Target, an HTH hxlR-type domain-containing protein from Actinomycetes: MTDPAARFDPVCPSGIAPIRIGDKWTAMVISLLAQEPMRYSTIRAQIGPVTAKVLTTALRDLERDGFVARTEHPGPPRSVHYALTELGRTLLPAIALAVRWAHDHLGAMLDAQEAYDREHARQGRVDLR

Starting design, a 93-residue minibinder: SSRELLKEMAYFNSIFDMNQVLDKIKNENEEAYKILKKILKIAMSDDAGSEESIKELEKLFEEFLKILEKMGREDLKEDFEIAKDLLKLGLSQ

This is the structural model for those sequences.
């Protein structure tokens, strides 16, 4: 049976879109590289708490998706730089919008969460006052 | 600027990460819950970056990490360390 829909998950193709890069490290790498191309060690130093394994994975995923270009420069010493592609730069407005939303609305979201938890805690669980 | 965007992302990611830790402990330890709630309240206040707020946060970070250690929750301790460092990045000048 050759069902194209079964071989081609509609979520999977559209899931390559920015929504699937909701990992905080991936978005932070994109934001950092908006400033300038950088070497791996510079990216890691500036993001700080990221581990080498996590950063390497994020950079490979971004390169695979066409958002980041990895460029090797021959010579002594040989160097590698990562830079946003034109496609990668199209993510910056979406990231900025998400940050704006958090600035404007995160407090209200957390208040709603607390109110929900307080109401449901009254049904027999820990009083967190 | 792109540097400010990175700091804002670090800040909000720290709040989201701490809230995830809060959710995991809310029914496990009342003292831990209250301390993390206080951390979040200070971190989200208008003067979070002030010298006074940073000093209080550092004290609360130490208290919270000690409680997580007593709970045997090394997984949450690691998660919180990352969130703490992201908060410091987000509040840095």
């Amino acid at each position: 049976m050759t069902d194209p829909a079964a071989r081609f998950d509609p979520v999977c193709p559209s899931g390559i879109a920015p929504i699937r890069i909701g990992d905080k490290w991936t978005a932070m790498v994109i934001s950092l590289l908006a400033q300038e191309p950088m070497r791996y060690s510079t990216i890691r130093a500036q993001i700080g708490p990221v581990t080498a394994k996590v950063l390497t994975t994020a950079l490979r995923d971004l390169e695979r998706d066409g958002f980041v270009a990895r460029t090797e420069h021959p010579g002594p010493p040989r160097s590698v730089h990562y830079a946003l592609t034109e496609l990668g730069r199209t993510l910056l407005p979406a990231i900025a919008l998400a940050v704006r939303w958090a600035h404007d609305h995160l407090g209200a979201m957390l208040d709603a969460q607390e109110a929900y938890d307080r109401e449901h805690a009254r049904q027999g669980r820990v009083d967190l006052r | 600027s792109s540097r400010e965007l990175l700091k804002e992302m670090a800040y909000f990611n720290s709040i989201f990460d701490m809230n995830q830790v809060l959710d995991k402990i809310k029914n496990e330890n009342e003292e831990a819950y209250k301390i993390l709630k206080k951390i979040l309240k200070i971190a989200m206040s208008d003067d979070a970056g002030s010298e006074e707020s940073i000093k209080e946060l550092e004290k609360l970070f130490e208290e919270f990490l000690k409680i997580l250690e007593k709970m045997g929750r090394e997984d949450l301790k690691e998660d919180f360390e990352i969130a703490k460092d992201l908060l410091k990045l987000g509040l840095s000048q």

The site was mostly helical. The binder's first helix laid L5, L6, M9, F12 and F16 along a largely hydrophobic stretch of the target that included M28, I95, V99 and L106, while its fourth helix brought I82 and L86 against the target's W25. Salt bridges joined the binder's D17, K26 and K37 to the target's K24, D117 and E114, respectively. Every structure and binding outcome here comes from computational prediction, with nothing measured. Each design was compared with its parent, the best sequence up to that point.

Incorporating K37R was predicted to leave affinity about the same. The lysine, on the binder's second helix, had formed a salt bridge with the target's E114. Arginine rested against E114 and paired with the target's D117 instead. One salt bridge had replaced another, which may explain the tie, and the parent stayed.

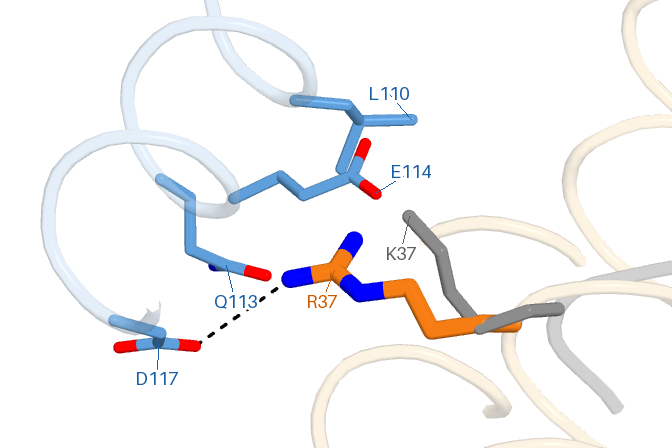
K37R near the target's E114 and D117, with the old side chain in gray, the new one in orange and target residues in blue. In every panel, a dashed line is a polar contact in that particular model; only those that persist from model to model count as bonds in the text.

With L5H, the modelled complex formed about as readily. Leucine had covered the target's S31, I95 and V99, whereas the more polar histidine found no lasting contact. The binder's L6 picked up the target's Q46, perhaps in partial compensation. The swap was not kept.

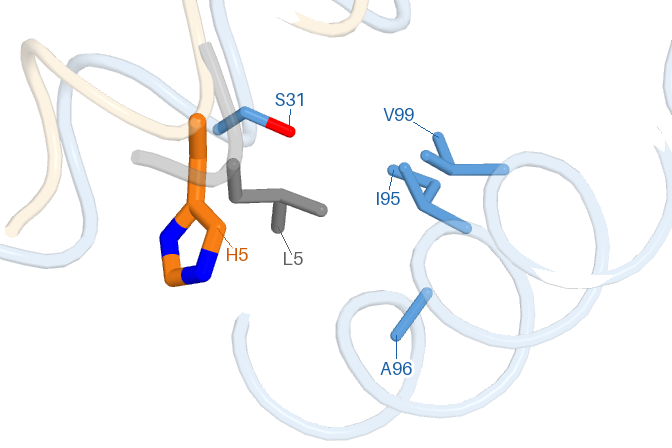
L5H beside the target's S31, I95, A96 and V99.

Edited by E30L, the binder was expected to hold the target about as strongly. The second-helix glutamate had only grazed the target's L128. Leucine settled against V126 on the same C-terminal tail, and the binder's N27 met the target's R125. Chain ends are often mobile, so these contacts may have been worth little. The parent stood.

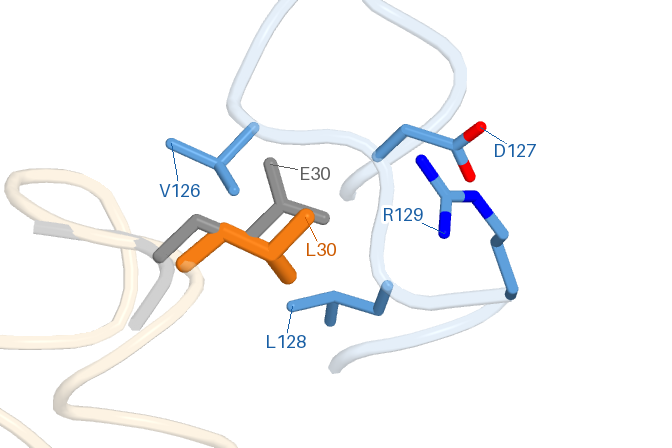
E30L and the target's V126, D127, L128 and R129.

The L5E+N13Q+I82M variant came out neither stronger nor weaker than the parent in the prediction. Glutamate gave up all of L5's contacts, and the binder's L6 again reached the target's Q46. Q13 and M82 preserved the old contacts with the target's K24 and W25, respectively. None of the three was retained, though a second polar residue at position 5 had now passed without evident cost.

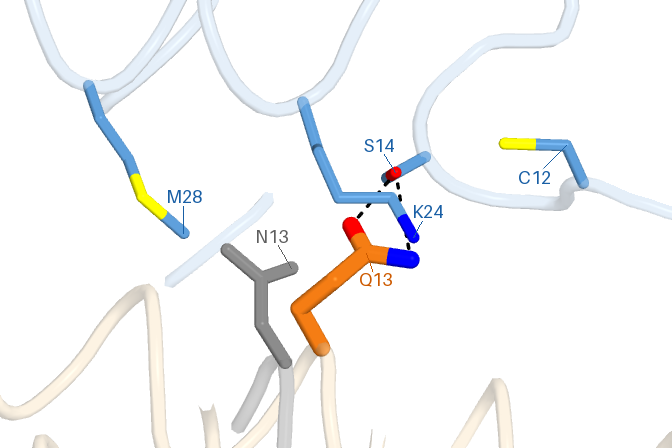
N13Q with the target's C12, S14, K24 and M28.

The computed verdict on K34E was a neutral change. Neither lysine nor glutamate at this second-helix position stayed in touch with the target, so the reversed charge presumably had little to act on. The parent was unchanged.

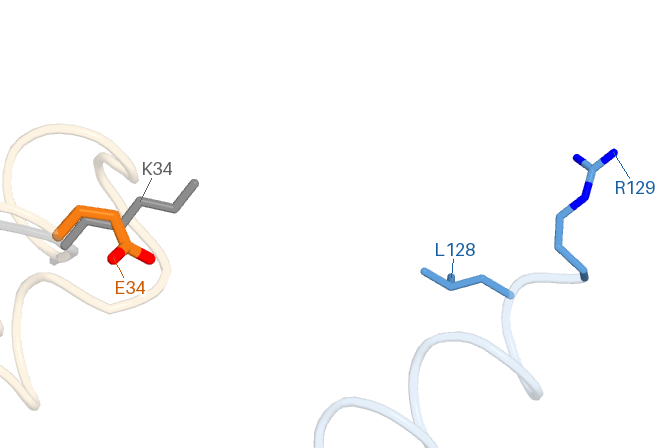
K34E shown with the target's L128 and R129.

Introducing L89Y made little difference to predicted affinity. On the fourth helix, leucine had just brushed the target's M28, Q46 and I47. Tyrosine's hydroxyl allowed a hydrogen bond to the backbone of Q46, while the binder's L5 lost the target's S31. A new hydrogen bond must replace those made with water, so its net value can be small. The leucine stayed.

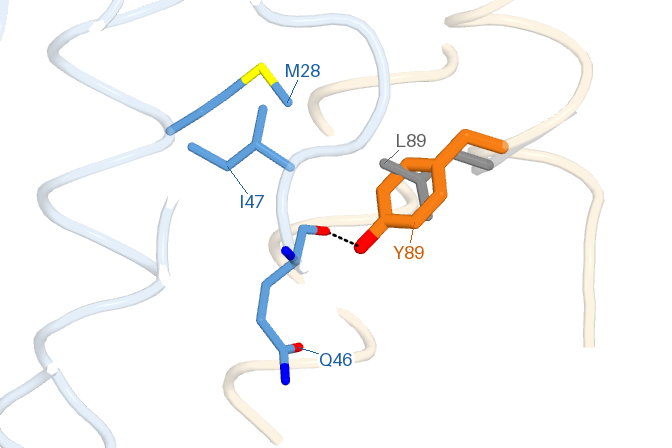
L89Y next to the target's M28, Q46 and I47.

After L6R+F12I+K37E, the complex was predicted to form less readily. Arginine traded L6's packing against the target's M28 for a hydrogen bond to the Q46 backbone. The smaller isoleucine kept the target's A102 and H103 but lost V99 and L106, although the binder's M9 now reached V99. Glutamate at 37 turned the salt bridge with the target's E114 into a meeting of like charges. Any of these could have hurt, and all three were dropped without revealing which did.

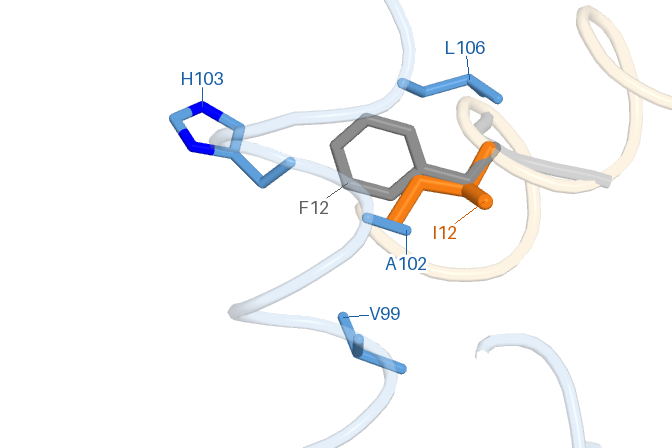
F12I among the target's V99, A102, H103 and L106.

Carrying N13V, the binder was modelled as binding about as strongly. Asparagine had leaned on the target's K24, and the hydrophobic valine added M28. But the binder's L5, M9 and L86 lost the target's V99, M28 and K24, respectively. Packing seemed to have been redistributed with no net gain, and the parent remained.

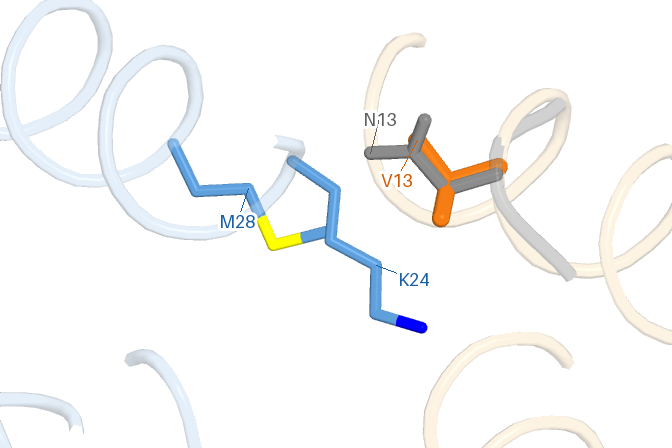
N13V by the target's K24 and M28.

The M44K variant was a weaker predicted binder than its parent. Methionine had reached from the second helix to the target's L110, and lysine made no consistent contact. The binder's F16 also lost the target's L106, and its N19 lost a hydrogen bond to the target's Q113. A charge probably suited this greasy patch poorly and unsettled its neighbors. The methionine was kept.

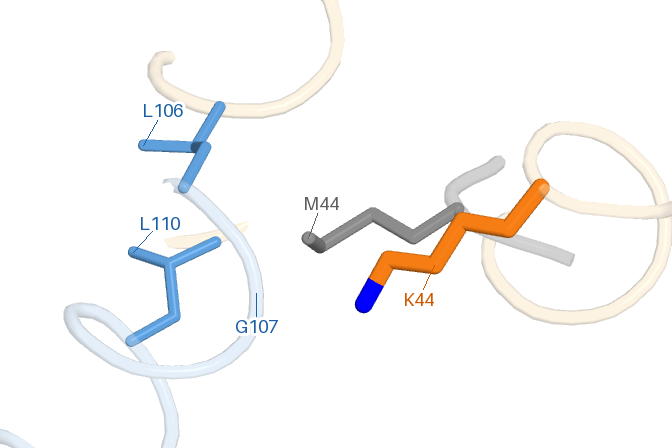
M44K with the target's L106, G107 and L110.

A10D amounted to a large setback in the prediction. The first-helix alanine had scarcely touched the target's M28, yet with aspartate there the complex could not be modelled with confidence. That left no reliable new contacts to inspect. One possibility is that a larger, charged group could not be accommodated so close to the hydrophobic core of the interface. The swap was discarded.

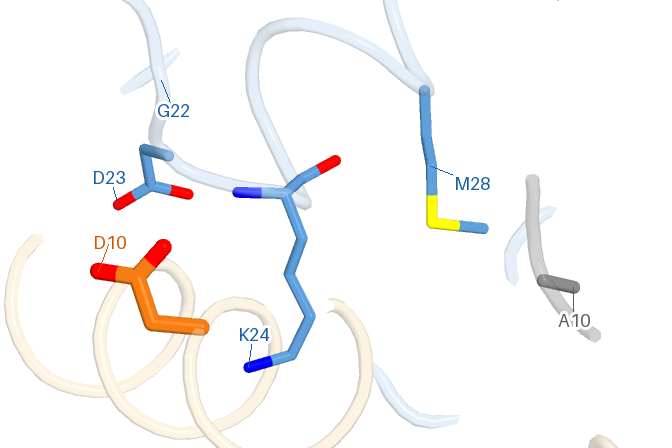
A10D, laid onto the parent's pose, near the target's G22, D23, K24 and M28.

Incorporating F12W left computed affinity roughly unchanged. Tryptophan retained phenylalanine's contacts with the target's A102, H103 and L106 but missed V99, and the binder's F16 slipped off the target's M109. The site apparently had room for a bigger ring without rewarding it, so the parent stayed.

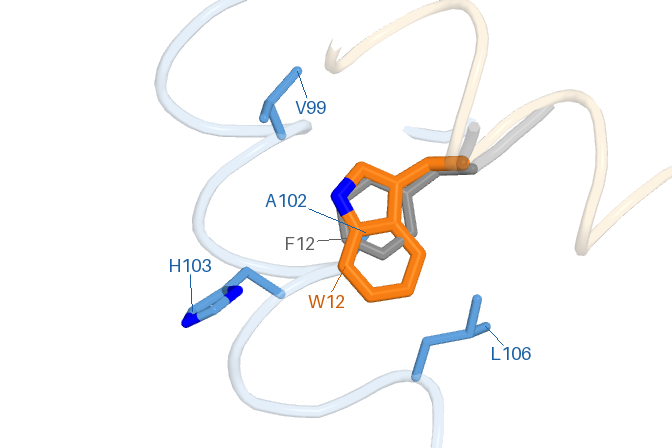
F12W against the target's V99, A102, H103 and L106.

With K26V, the predicted complex formed about as readily as before. The first-helix lysine's salt bridge with the target's D117 disappeared, and valine lay against the target's R125, making a backbone hydrogen bond to it. The binder's Y33 took up a hydrogen bond with D117, and the binder's D23 no longer sat near that like charge. Gains and losses may have cancelled, and the swap was set aside.

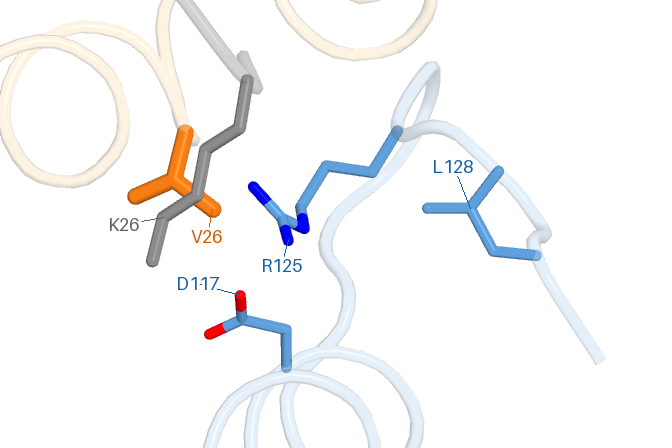
K26V and the target's D117, R125 and L128.

Given E8N, the binder was expected to bind about as strongly. Both side chains touched the target's V99 from the first helix, and the binder's L5 added the target's A96. Glutamate's charge had no partner there, which may be why removing it mattered so little. The parent held.

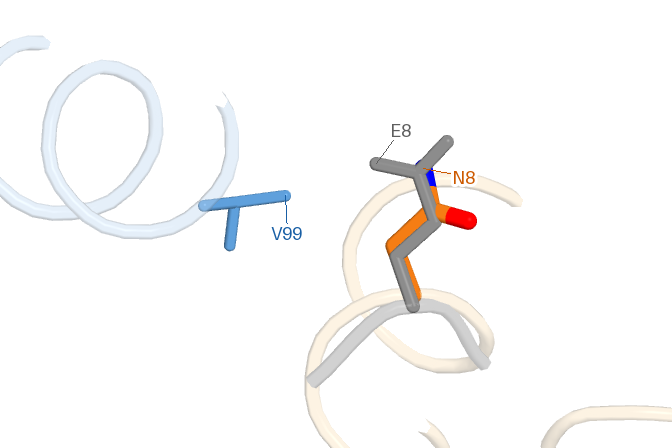
E8N beside the target's V99.

The F12Y variant, built on that same parent, was the stronger binder in the prediction. Tyrosine touched the same target residues as phenylalanine: V99, A102, H103 and L106. The contacts therefore did not explain the gain. Its hydroxyl might suit the polar surroundings of H103 while the ring preserves the packing, but no new hydrogen bond appeared. This design became the parent.

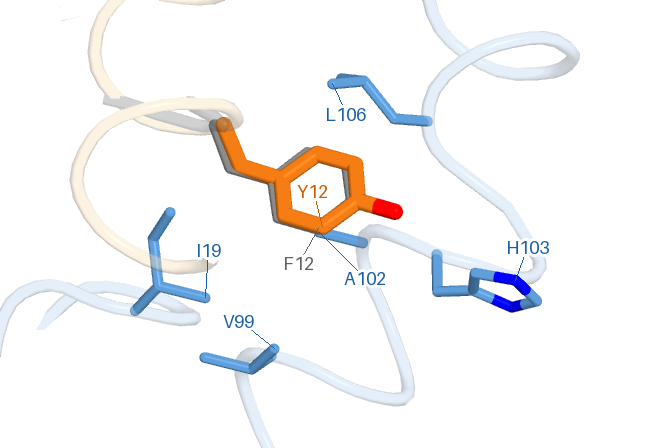
F12Y among the target's I19, V99, A102, H103 and L106.

The computed result for L6F was an improvement. Leucine had touched only the target's M28, whereas phenylalanine spread across M28, S31, L32 and I47. Nearby, the binder's M9 shifted from the target's M28 to V99. The broad ring probably filled a mostly hydrophobic hollow that leucine had left partly empty. L6F joined F12Y in the new parent.

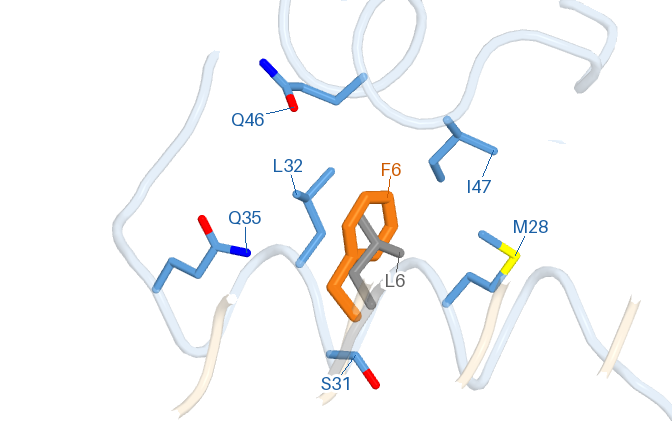
L6F with the target's M28, S31, L32, Q35, Q46 and I47.

Adding M9L+K37R+L40M raised predicted affinity. In the first helix, leucine kept methionine's hold on the target's A27, I95 and V99 and recovered M28. In the second, M40 reached the target's L110, where leucine had made no stable contact. R37 replaced lysine's salt bridge to the target's E114 with one to D117, while resting on E114 and hydrogen bonding to Q113 and the L110 backbone.

Around them, the binder's K41 paired with the target's E114 and its Y33 hydrogen bonded to the target's D117, while its K26 let go of D117 and its N19 left the target's L110. Fuller packing and a richer polar network could both have helped. K37R alone had been neutral on an earlier parent, and no single swap could be credited here. All three were carried forward.

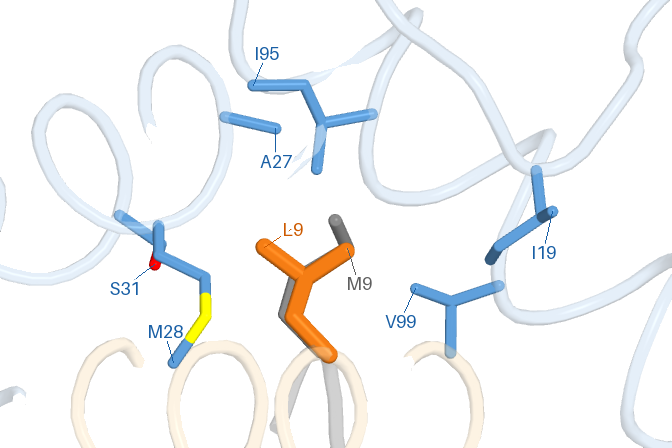
M9L near the target's I19, A27, M28, S31, I95 and V99.

Upon N19D, the modelled complex formed about as readily. Aspartate is nearly the same shape as asparagine, and it maintained the hydrogen bond from the first helix to the target's Q113. The added charge seemed tolerable but brought no clear benefit, so the parent kept its asparagine.

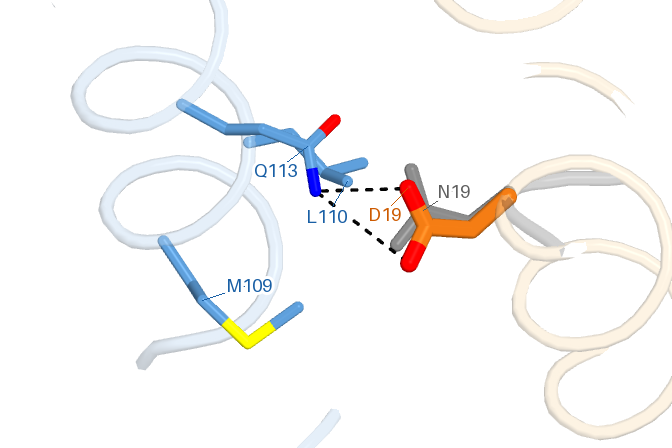
N19D facing the target's M109, L110 and Q113.

Edited by N19Y, the binder was predicted to hold the target less strongly. Tyrosine pressed against the target's L110 and Q113 but forfeited the hydrogen bond. The binder's K41 lost its salt bridge with the target's E114, and its Y33 stopped packing against the target's D117, although its K26 paired with D117 again. The bulky ring likely disturbed a polar network that had accommodated both asparagine and aspartate. It was not kept.

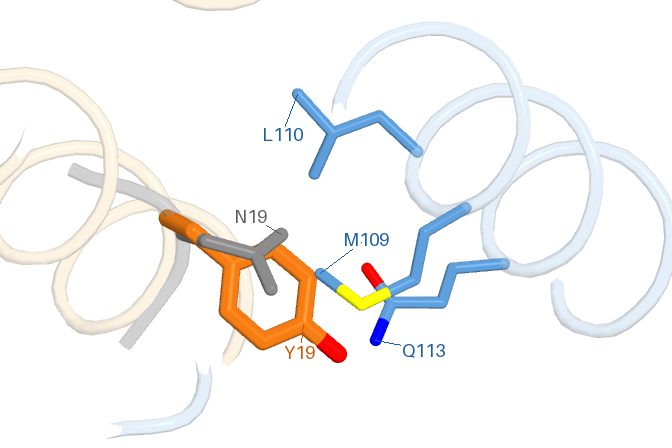
N19Y facing the target's M109, L110 and Q113.

The best design overall carried L6F+M9L+F12Y+K37R+L40M. Its predicted binding was far better than the starting design's, and its interface was modelled with confidence.

Final design: SSRELFKELAYYNSIFDMNQVLDKIKNENEEAYKILRKIMKIAMSDDAGSEESIKELEKLFEEFLKILEKMGREDLKEDFEIAKDLLKLGLSQ

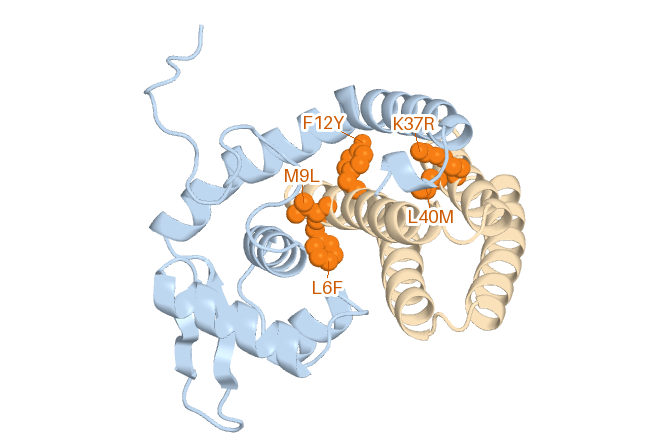
The whole final complex, with the target in pale blue, the binder in pale orange and side chains that differ from the start as orange spheres.

For this target, the predictions favor a well-filled hydrophobic face on the binder's first helix. Phenylalanine at 6, against the target's M28, L32 and I47, and tyrosine at 12, against the target's V99, A102, H103 and L106, each helped as a single swap. Tryptophan at 12 offered no advantage over phenylalanine. Leucine fits at 9, between the target's M28 and I95, and methionines fit at 40 and 44, by the target's L110 and L106, though the support for L9 and M40 comes only from a combined design. The binder's F16 on the target's L106, its D17 paired with the target's K24, and its L86 on the target's W25 persisted but were never swapped.

Around the target's Q113, E114 and D117, the models favor polar partners: a small hydrogen-bonding residue at binder position 19, with Y33, R37 and K41 alongside. They argue against aspartate at 10 above all, and also against lysine at 44, tyrosine at 19 and the combination L6R+F12I+K37E. Binder positions 5, 8, 13, 26, 30, 34, 82 and 89 tolerated the swaps tried, and new contacts with the target's tail brought no predicted gain.